Researcher: A binder must displace water from a site that mixes charged, polar and greasy groups. What chemistry repays that cost on Arabidopsis thaliana chloroplastic biotin-protein ligase 1 (HCS1)?

The target is: AMESDASCSLVLCGKSSVETEVAKGLKNKNSLKLPDNTKVSLILESEAKNLVKDDDNSFNLSLFMNSIITHRFGRFLIWSPRLSSTHDVVSHNFSELPVGSVCVTDIQFKGRGRTKNVWESPKGCLMYSFTLEMEDGRVVPLIQYVVSLAVTEAVKDVCDKKGLPYIDVKIKWPNDLYVNGLKVGGILCTSTYRSKKFNVSVGVGLNVDNGQPTTCLNAVLKGMAPESNLLKREEILGAFFHKFEKFFDLFMDQGFKSLEELYYRTWLHSEQRVIVEDKVEDQVVQNVVTIQGLTSSGYLLAVGDDNQMYELHPDGNSFDFFKGLVRRKI

The starting 86-residue minibinder is: MTIKITFKIESNGLTIEVEVTVSDPEYAALVFRELLELAEKFGVEKVEIEVRVEENGKTYKFTVKAETPEEALRILEEIIKRVKEL

This is the structural model for those sequences.
Amino acid sequence: AMESDASCSLVLCGKSSVETEVAKGLKNKNSLKLPDNTKVSLILESEAKNLVKDDDNSFNLSLFMNSIITHRFGRFLIWSPRLSSTHDVVSHNFSELPVGSVCVTDIQFKGRGRTKNVWESPKGCLMYSFTLEMEDGRVVPLIQYVVSLAVTEAVKDVCDKKGLPYIDVKIKWPNDLYVNGLKVGGILCTSTYRSKKFNVSVGVGLNVDNGQPTTCLNAVLKGMAPESNLLKREEILGAFFHKFEKFFDLFMDQGFKSLEELYYRTWLHSEQRVIVEDKVEDQVVQNVVTIQGLTSSGYLLAVGDDNQMYELHPDGNSFDFFKGLVRRKI
Amino acid sequence: MTIKITFKIESNGLTIEVEVTVSDPEYAALVFRELLELAEKFGVEKVEIEVRVEENGKTYKFTVKAETPEEALRILEEIIKRVKEL
Repeated sequence: AMESDASCSLVLCGKSSVETEVAKGLKNKNSLKLPDNTKVSLILESEAKNLVKDDDNSFNLSLFMNSIITHRFGRFLIWSPRLSSTHDVVSHNFSELPVGSVCVTDIQFKGRGRTKNVWESPKGCLMYSFTLEMEDGRVVPLIQYVVSLAVTEAVKDVCDKKGLPYIDVKIKWPNDLYVNGLKVGGILCTSTYRSKKFNVSVGVGLNVDNGQPTTCLNAVLKGMAPESNLLKREEILGAFFHKFEKFFDLFMDQGFKSLEELYYRTWLHSEQRVIVEDKVEDQVVQNVVTIQGLTSSGYLLAVGDDNQMYELHPDGNSFDFFKGLVRRKI
Repeated sequence: MTIKITFKIESNGLTIEVEVTVSDPEYAALVFRELLELAEKFGVEKVEIEVRVEENGKTYKFTVKAETPEEALRILEEIIKRVKEL
């Protein structure tokens, strides 16, 4: 009886008449549900023109949709000015939505992290979740690296097209994005297995134009080029789907190997040295290793000063790479 | 008999949730083993399994939380034994 204001409005927007007819069908059937019996009102984009007269910082549906040139991803959009979780919207309603649908919000007041910590996403943060399908479960974990790459390449592409300086967004394994040693984003992938397919839901948070307490992309740009145009969430999301669809097709056709060179160029851990501590019966043995890349299963591959190969797993430890301790499990 | 298995693993920053419905306890056992083998490939950090059995209008629910594949397998084998007794 506590959440009397547990209601939300979802605006549905399609790129073409095909997606628009899907939106009409969903609204007519009132087909979308959220956890915790949240009341859902479905609104077509055509009906929403008179509803939103917010400041200029609301997500611009037309700007985003005009930028979409993909064949599958990003063609069906769900937007709300405020949501508890974009990820819940697409994952809970996976079977009702076209695969590749994206949910975006301006403010997300409950986020999901890998450790179930709440991520607070103030206005200006690009918060979105989208869906995809895969058949081979062995490569499903690698999708988060494809998504990470697409985010970093989308930022580079938008900066290049606008004549802005490079923002060096780095990937911190397994699913964080960093600039200048500060976290600017994160990726969450979940999957359900049904009818011999993996239904994958991907959530992304990226600090584009939000204020403190952390940094954001536009703060970095102001430091580099104070007079320049700033990044817009809509531009980055459009570029993301363009890059992701291309990378996803390569990944599905040729495996992650096709993307590895580009991925390692943006990787925070290139040649990072860490101490690996093993327990051998009577004593603790410490080895210095140099990070080389990812194994085929997505763990860290390292080479020791002894020229031995190590597979490093992040499971269960409070790990700080500056403190350099990773315990190996077999 | 209707057996619904919800298998959730967390591995390497990825959460994988698998839902399978079967009618045969021996097939359920095979599915459990295959899911655990998949989880071991991902480097399991946490395993949560919920098994729901519907038989003659009754619903039985078993929940497993384990930190290792070996522990999960042991508990699942006990669940399968109990399901066969229904």

Modeller: Every structure and outcome here is computed, a plausible guess rather than a measurement.

Researcher: Round one makes the binder edits Asn12→Met, Val20→Ile, Tyr27→Glu and Lys41→Trp. The start has no reliable placement, so its contacts are unknown. How does binding compare?

Modeller: It is predicted to be far better, and this becomes the baseline. Loop residue Met12 nestles against target Pro141, Trp173, Gly298 and Tyr299, its backbone hydrogen-bonding to Gln144. Trp41, in the binder's first helix, lies against target Arg138 and Ser297 and hydrogen-bonds to Arg138's backbone. Ile20 and Glu27 make no lasting contact. Burying large side chains probably helps, but this round isolates no edit.

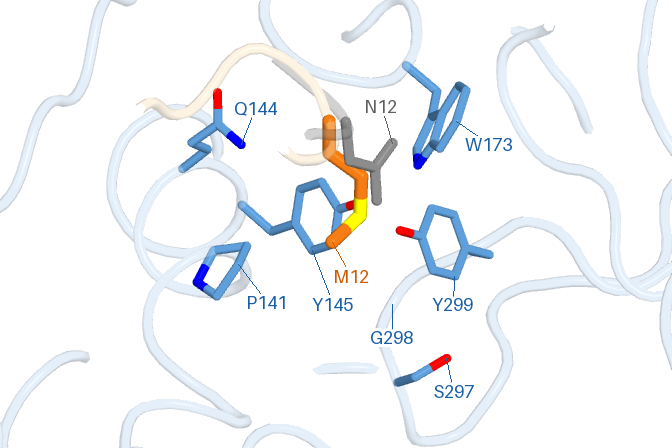
Asn12→Met, old side chain gray and new orange, with target residues including Pro141, Trp173 and Tyr299 in blue. In every panel, a dashed line is a polar contact in that particular model; the text counts only contacts that most of the models share.

Researcher: Consider Thr15→Glu in the second strand, where threonine's backbone pairs with target Cys189 and Ser191. Does it raise, lower or preserve binding?

Modeller: It preserves predicted binding, so Thr15 stays. The Ser191 bond survives and the Cys189 bond goes. Backbone pairing probably depends little on this side chain.

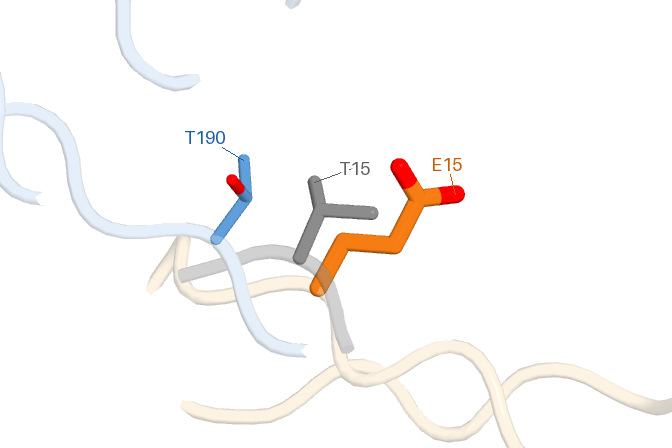
Thr15→Glu beside target Thr190.

Researcher: Glu34, in the first helix, has no stable target contact. Gain, loss or no change from Glu34→Trp?

Modeller: No real change is predicted, and Glu34 stays. Tryptophan reaches target Tyr193 and Phe198, but losses elsewhere, including binder Met12's contact with target Trp173, may offset that.

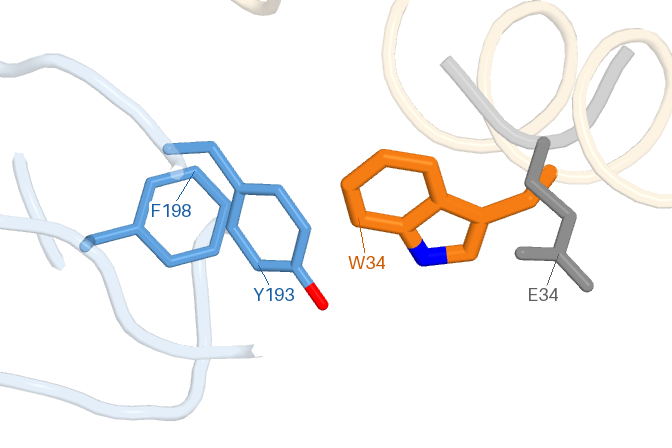
Glu34→Trp with target Tyr193 and Phe198.

Researcher: Next come Gly13→Lys and Leu14→Met. The loop glycine grazes target Gln144, Leu188 and Cys189; the strand leucine touches Val140, Pro141 and Cys189. Would this variant bind better or worse?

Modeller: Better, by prediction, and both edits carry forward. Lys13 meets target Pro174 and hydrogen-bonds to Gly316's backbone. Met14 keeps leucine's partners and adds target Thr190. Longer reach may help at either position.

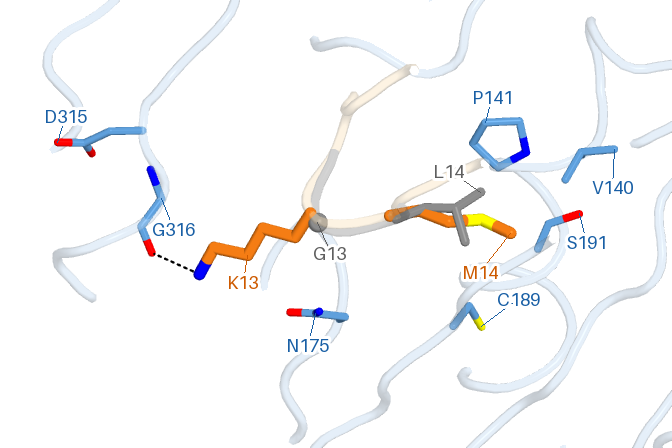
Gly13→Lys and Leu14→Met with target Val140, Pro141, Cys189 and Gly316.

Researcher: Trp41→Lys removes the ring lying against target Arg138 and Ser297. How does that compare with the baseline?

Modeller: Modelled binding is far worse, with no dependable placement left, so Trp41 stays. Lysine lacks the broad indole surface, and its positive charge may be unwelcome beside arginine.

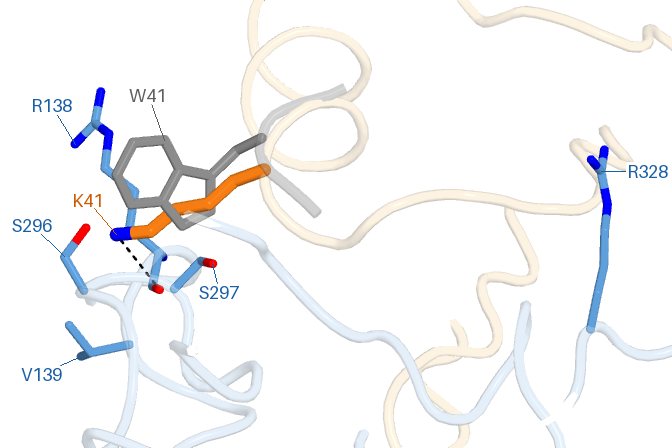
Trp41→Lys with target Arg138, Ser296 and Ser297.

Researcher: Consider Val18→Ile in the second strand, where valine touches target Tyr193. Does binding rise, fall or hold?

Modeller: It is expected to hold, leaving the baseline unchanged. Isoleucine adds target Phe198, but binder Leu35 and Leu38 lose target Tyr193 and Phe198 respectively, suggesting that packing is merely redistributed.

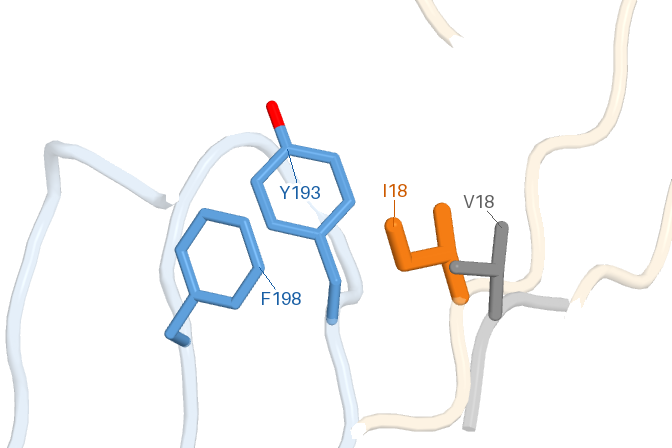
Val18→Ile with target Tyr193 and Phe198.

Researcher: Now Val18→Ile joins Thr68→Asp in a loop and Val83→Ile in the second helix. Of the old residues, only Val18 steadily touches the target, at Tyr193. Gain, loss or no change?

Modeller: A predicted gain, and all three enter the baseline. Ile18 again spans target Tyr193 and Phe198, while Asp68 and Ile83 stay off the interface. Since Ile18 alone is neutral, the contacts do not explain the gain.

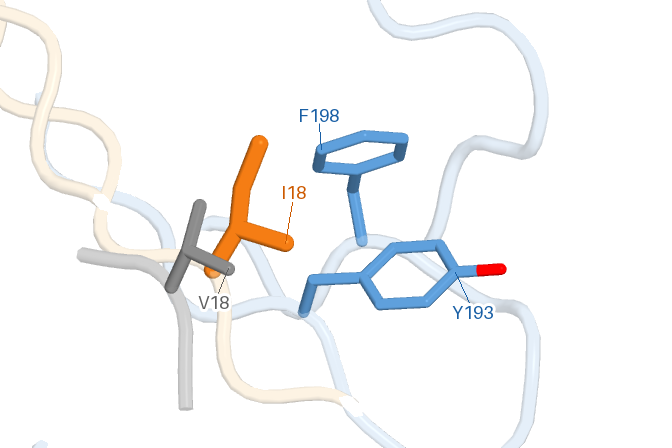
Val18→Ile beside target Tyr193 and Phe198.

Researcher: Thr15 pairs with target Ser191's backbone, and Glu34 has no regular partner. Would Thr15→Glu with Glu34→Trp bind better or worse?

Modeller: Neither; computed binding is about the same, and neither edit is kept. Glu15 retains the pairing and Trp34 meets target Tyr193 and Phe198, again without evident benefit.

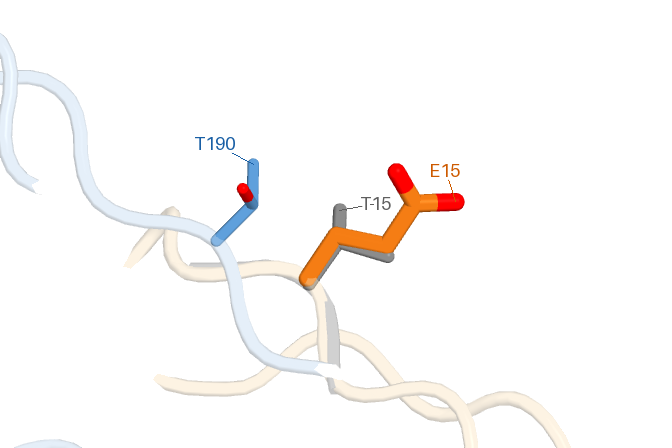
Thr15→Glu near target Thr190.

Researcher: Met14 rests against target Val140, Pro141, Cys189 and Thr190. Following Met14→Leu, how does the binder compare?

Modeller: It is predicted to bind worse, so Met14 remains. Leucine trades target Thr190 for Gln144, and binder Met12 loses target Ser297. Methionine's flexible, unbranched chain probably fits better, which suggests it contributes to round four's gain.

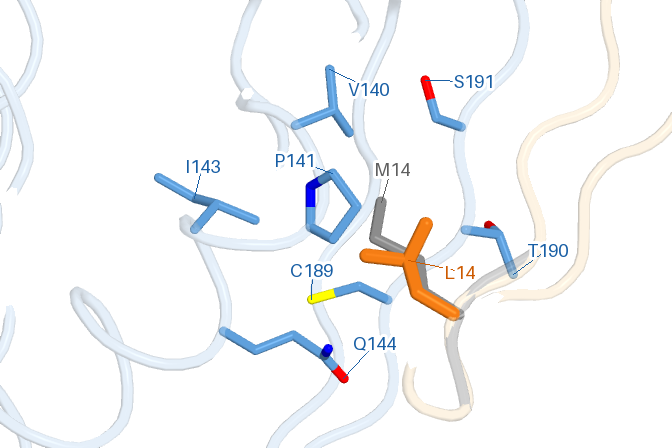
Met14→Leu with target Val140, Pro141, Gln144, Cys189 and Thr190.

Researcher: Consider Leu30→Glu and Glu34→Trp in the first helix, with Arg52→Glu in the third strand. None of the old residues has a persistent target contact. Do these raise, lower or preserve binding?

Modeller: They raise predicted binding and join the baseline. Only Trp34 touches the target, at Tyr193 and Phe198, yet it brings no gain in earlier rounds. The added negative charge might matter, but no edit can be credited alone.

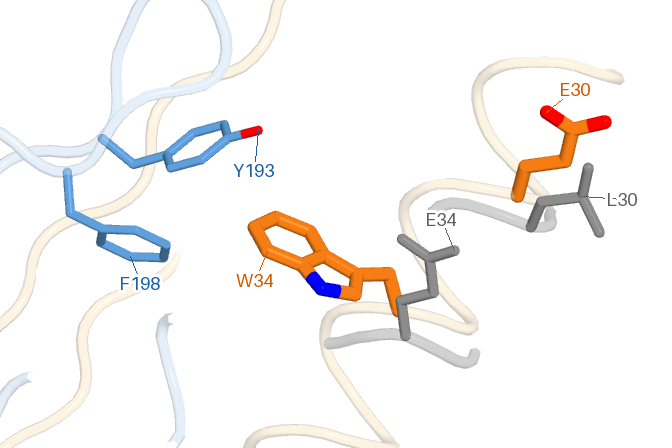
Glu34→Trp and Leu30→Glu with target Tyr193 and Phe198.

Researcher: Val64, in the fourth strand, is off the interface. Gain, loss or no change from Val64→Ile?

Modeller: Essentially no change in modelled binding, so valine stays. Isoleucine also finds no partner. Elsewhere, new contacts with target Arg327 and Leu325 may balance binder Glu19's lost salt bridge to target Arg194.

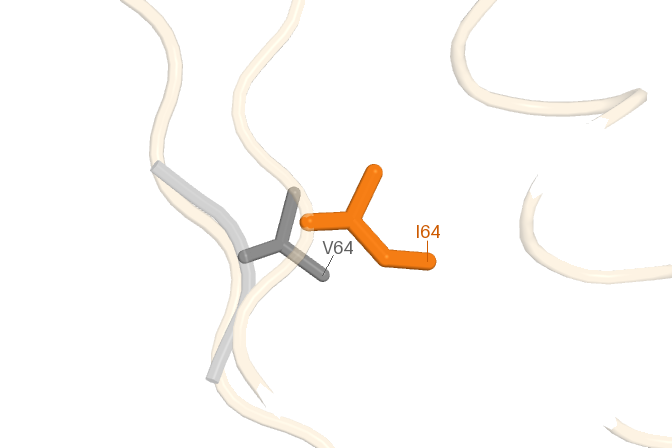
Val64→Ile, with no target residue close enough to draw.

Researcher: Phe42, in the first helix, presses against target Arg138 and Pro141, and its backbone hydrogen-bonds to Tyr299. Would Phe42→Leu bind better or worse?

Modeller: Worse, in the prediction, so Phe42 is retained. The binder sits differently, with leucine only brushing target Ser297. The aromatic ring probably fills space that the smaller leucine cannot, steadying the helix.

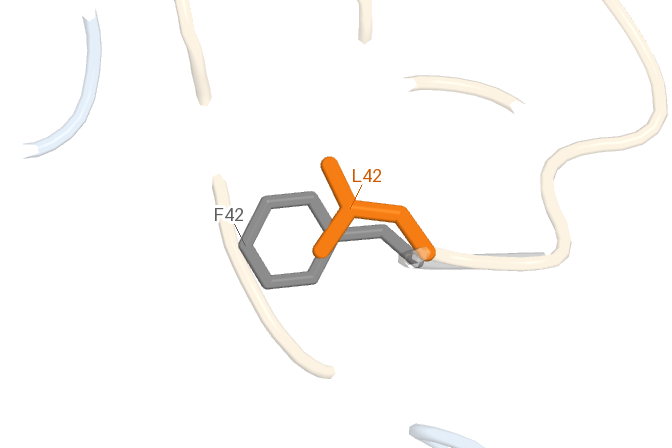
Phe42→Leu, with the old binder overlaid on the new pose and no target residue close enough to draw.

Researcher: Loop residue Glu67 has no lasting target contact. After Glu67→Ser, how does binding compare?

Modeller: It is predicted to be comparable, and the baseline stands. Serine makes no steady contact either. Binder Glu19 again loses its salt bridge to target Arg194, suggesting that this bridge contributes little.

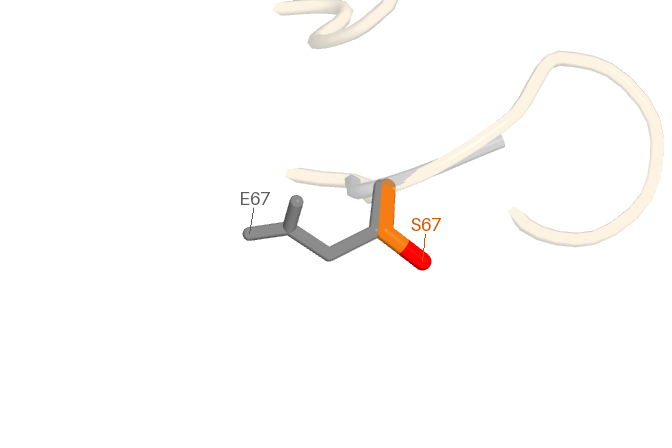
Glu67→Ser, with no target residue near enough to show.

Researcher: Consider Thr21→Glu in the second strand, with loop edits Val44→Ala and Glu45→Asp. None of these positions consistently touches the target. Does binding rise, fall or hold?

Modeller: Computed binding holds, and none is adopted. The new residues also lack steady contacts. Binder Glu10 gains a hydrogen bond to target Thr115, while binder Lys13 meets the like-charged target Arg114, possibly cancelling the benefit.

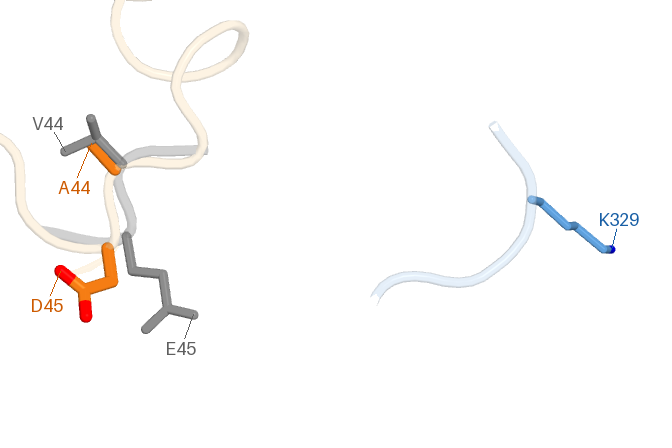
Glu45→Asp and Val44→Ala with target Lys329.

Researcher: Thr15 pairs with target Ser191, Ile18 touches target Tyr193 and Phe198, and Val64 has no partner. Gain, loss or no change from Thr15→Glu, Ile18→Val and Val64→Ile?

Modeller: No appreciable change is predicted, so the baseline stays. Binder Glu15 keeps its pairing and, like Glu10, forms a salt bridge with target Arg114. Val18 loses target Phe198, and Ile64 remains off the interface. Exposed salt bridges often barely repay the water they displace, which may apply here.

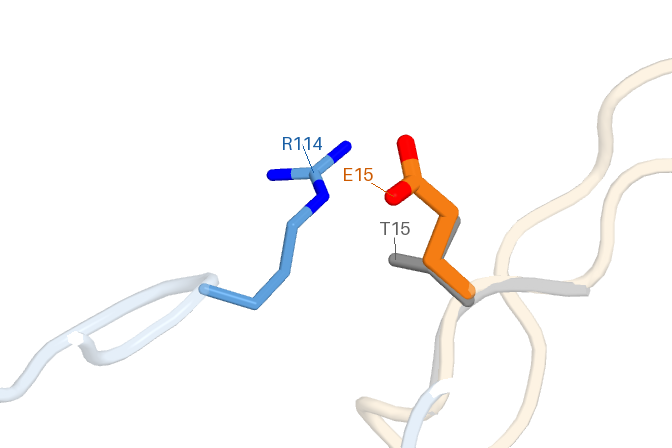
Thr15→Glu with target Arg114.

Researcher: Which design comes out best overall?

Modeller: The one from round ten, predicted to bind far better than the start. It carries Asn12→Met, Gly13→Lys, Leu14→Met, Val18→Ile, Val20→Ile, Tyr27→Glu, Leu30→Glu, Glu34→Trp, Lys41→Trp, Arg52→Glu, Thr68→Asp and Val83→Ile.

Its sequence is: MTIKITFKIESMKMTIEIEITVSDPEEAAEVFRWLLELAEWFGVEKVEIEVEVEENGKTYKFTVKAEDPEEALRILEEIIKRIKEL

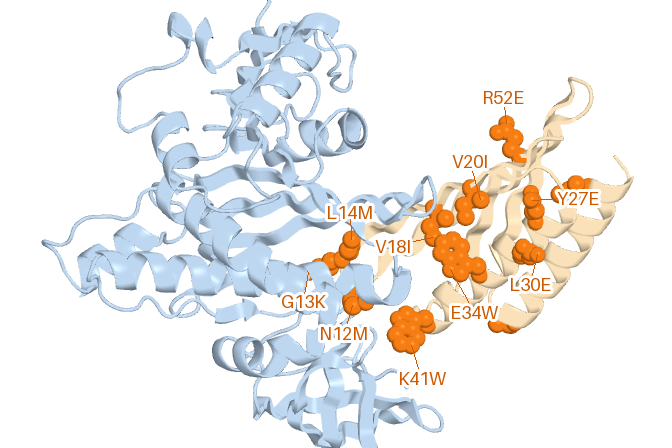
The final complex, target pale blue and binder pale orange, with side chains that differ from the start as orange spheres.

Researcher: What does this target want from a binder?

Modeller: The predictions favor large aromatics at binder positions 41 and 42, against target Arg138 and its surroundings, and flexible methionine at 14, against target Val140, Pro141, Cys189 and Thr190. Single edits support all three. Binder Met12 fits against target Pro141, Trp173 and Tyr299, though it is never tested alone.

They also favor a strand whose backbone, at binder positions 15 and 17, pairs with target Ser191 and Tyr193. Hydrophobic binder residues 16, 18, 20 and 34 cover the target's Tyr193 and Phe198 patch, although enlarging 18 or 34 alone brings no predicted gain.

Avoid lysine at binder position 41 and leucine at 14 or 42, and expect little from extra salt bridges at the rim.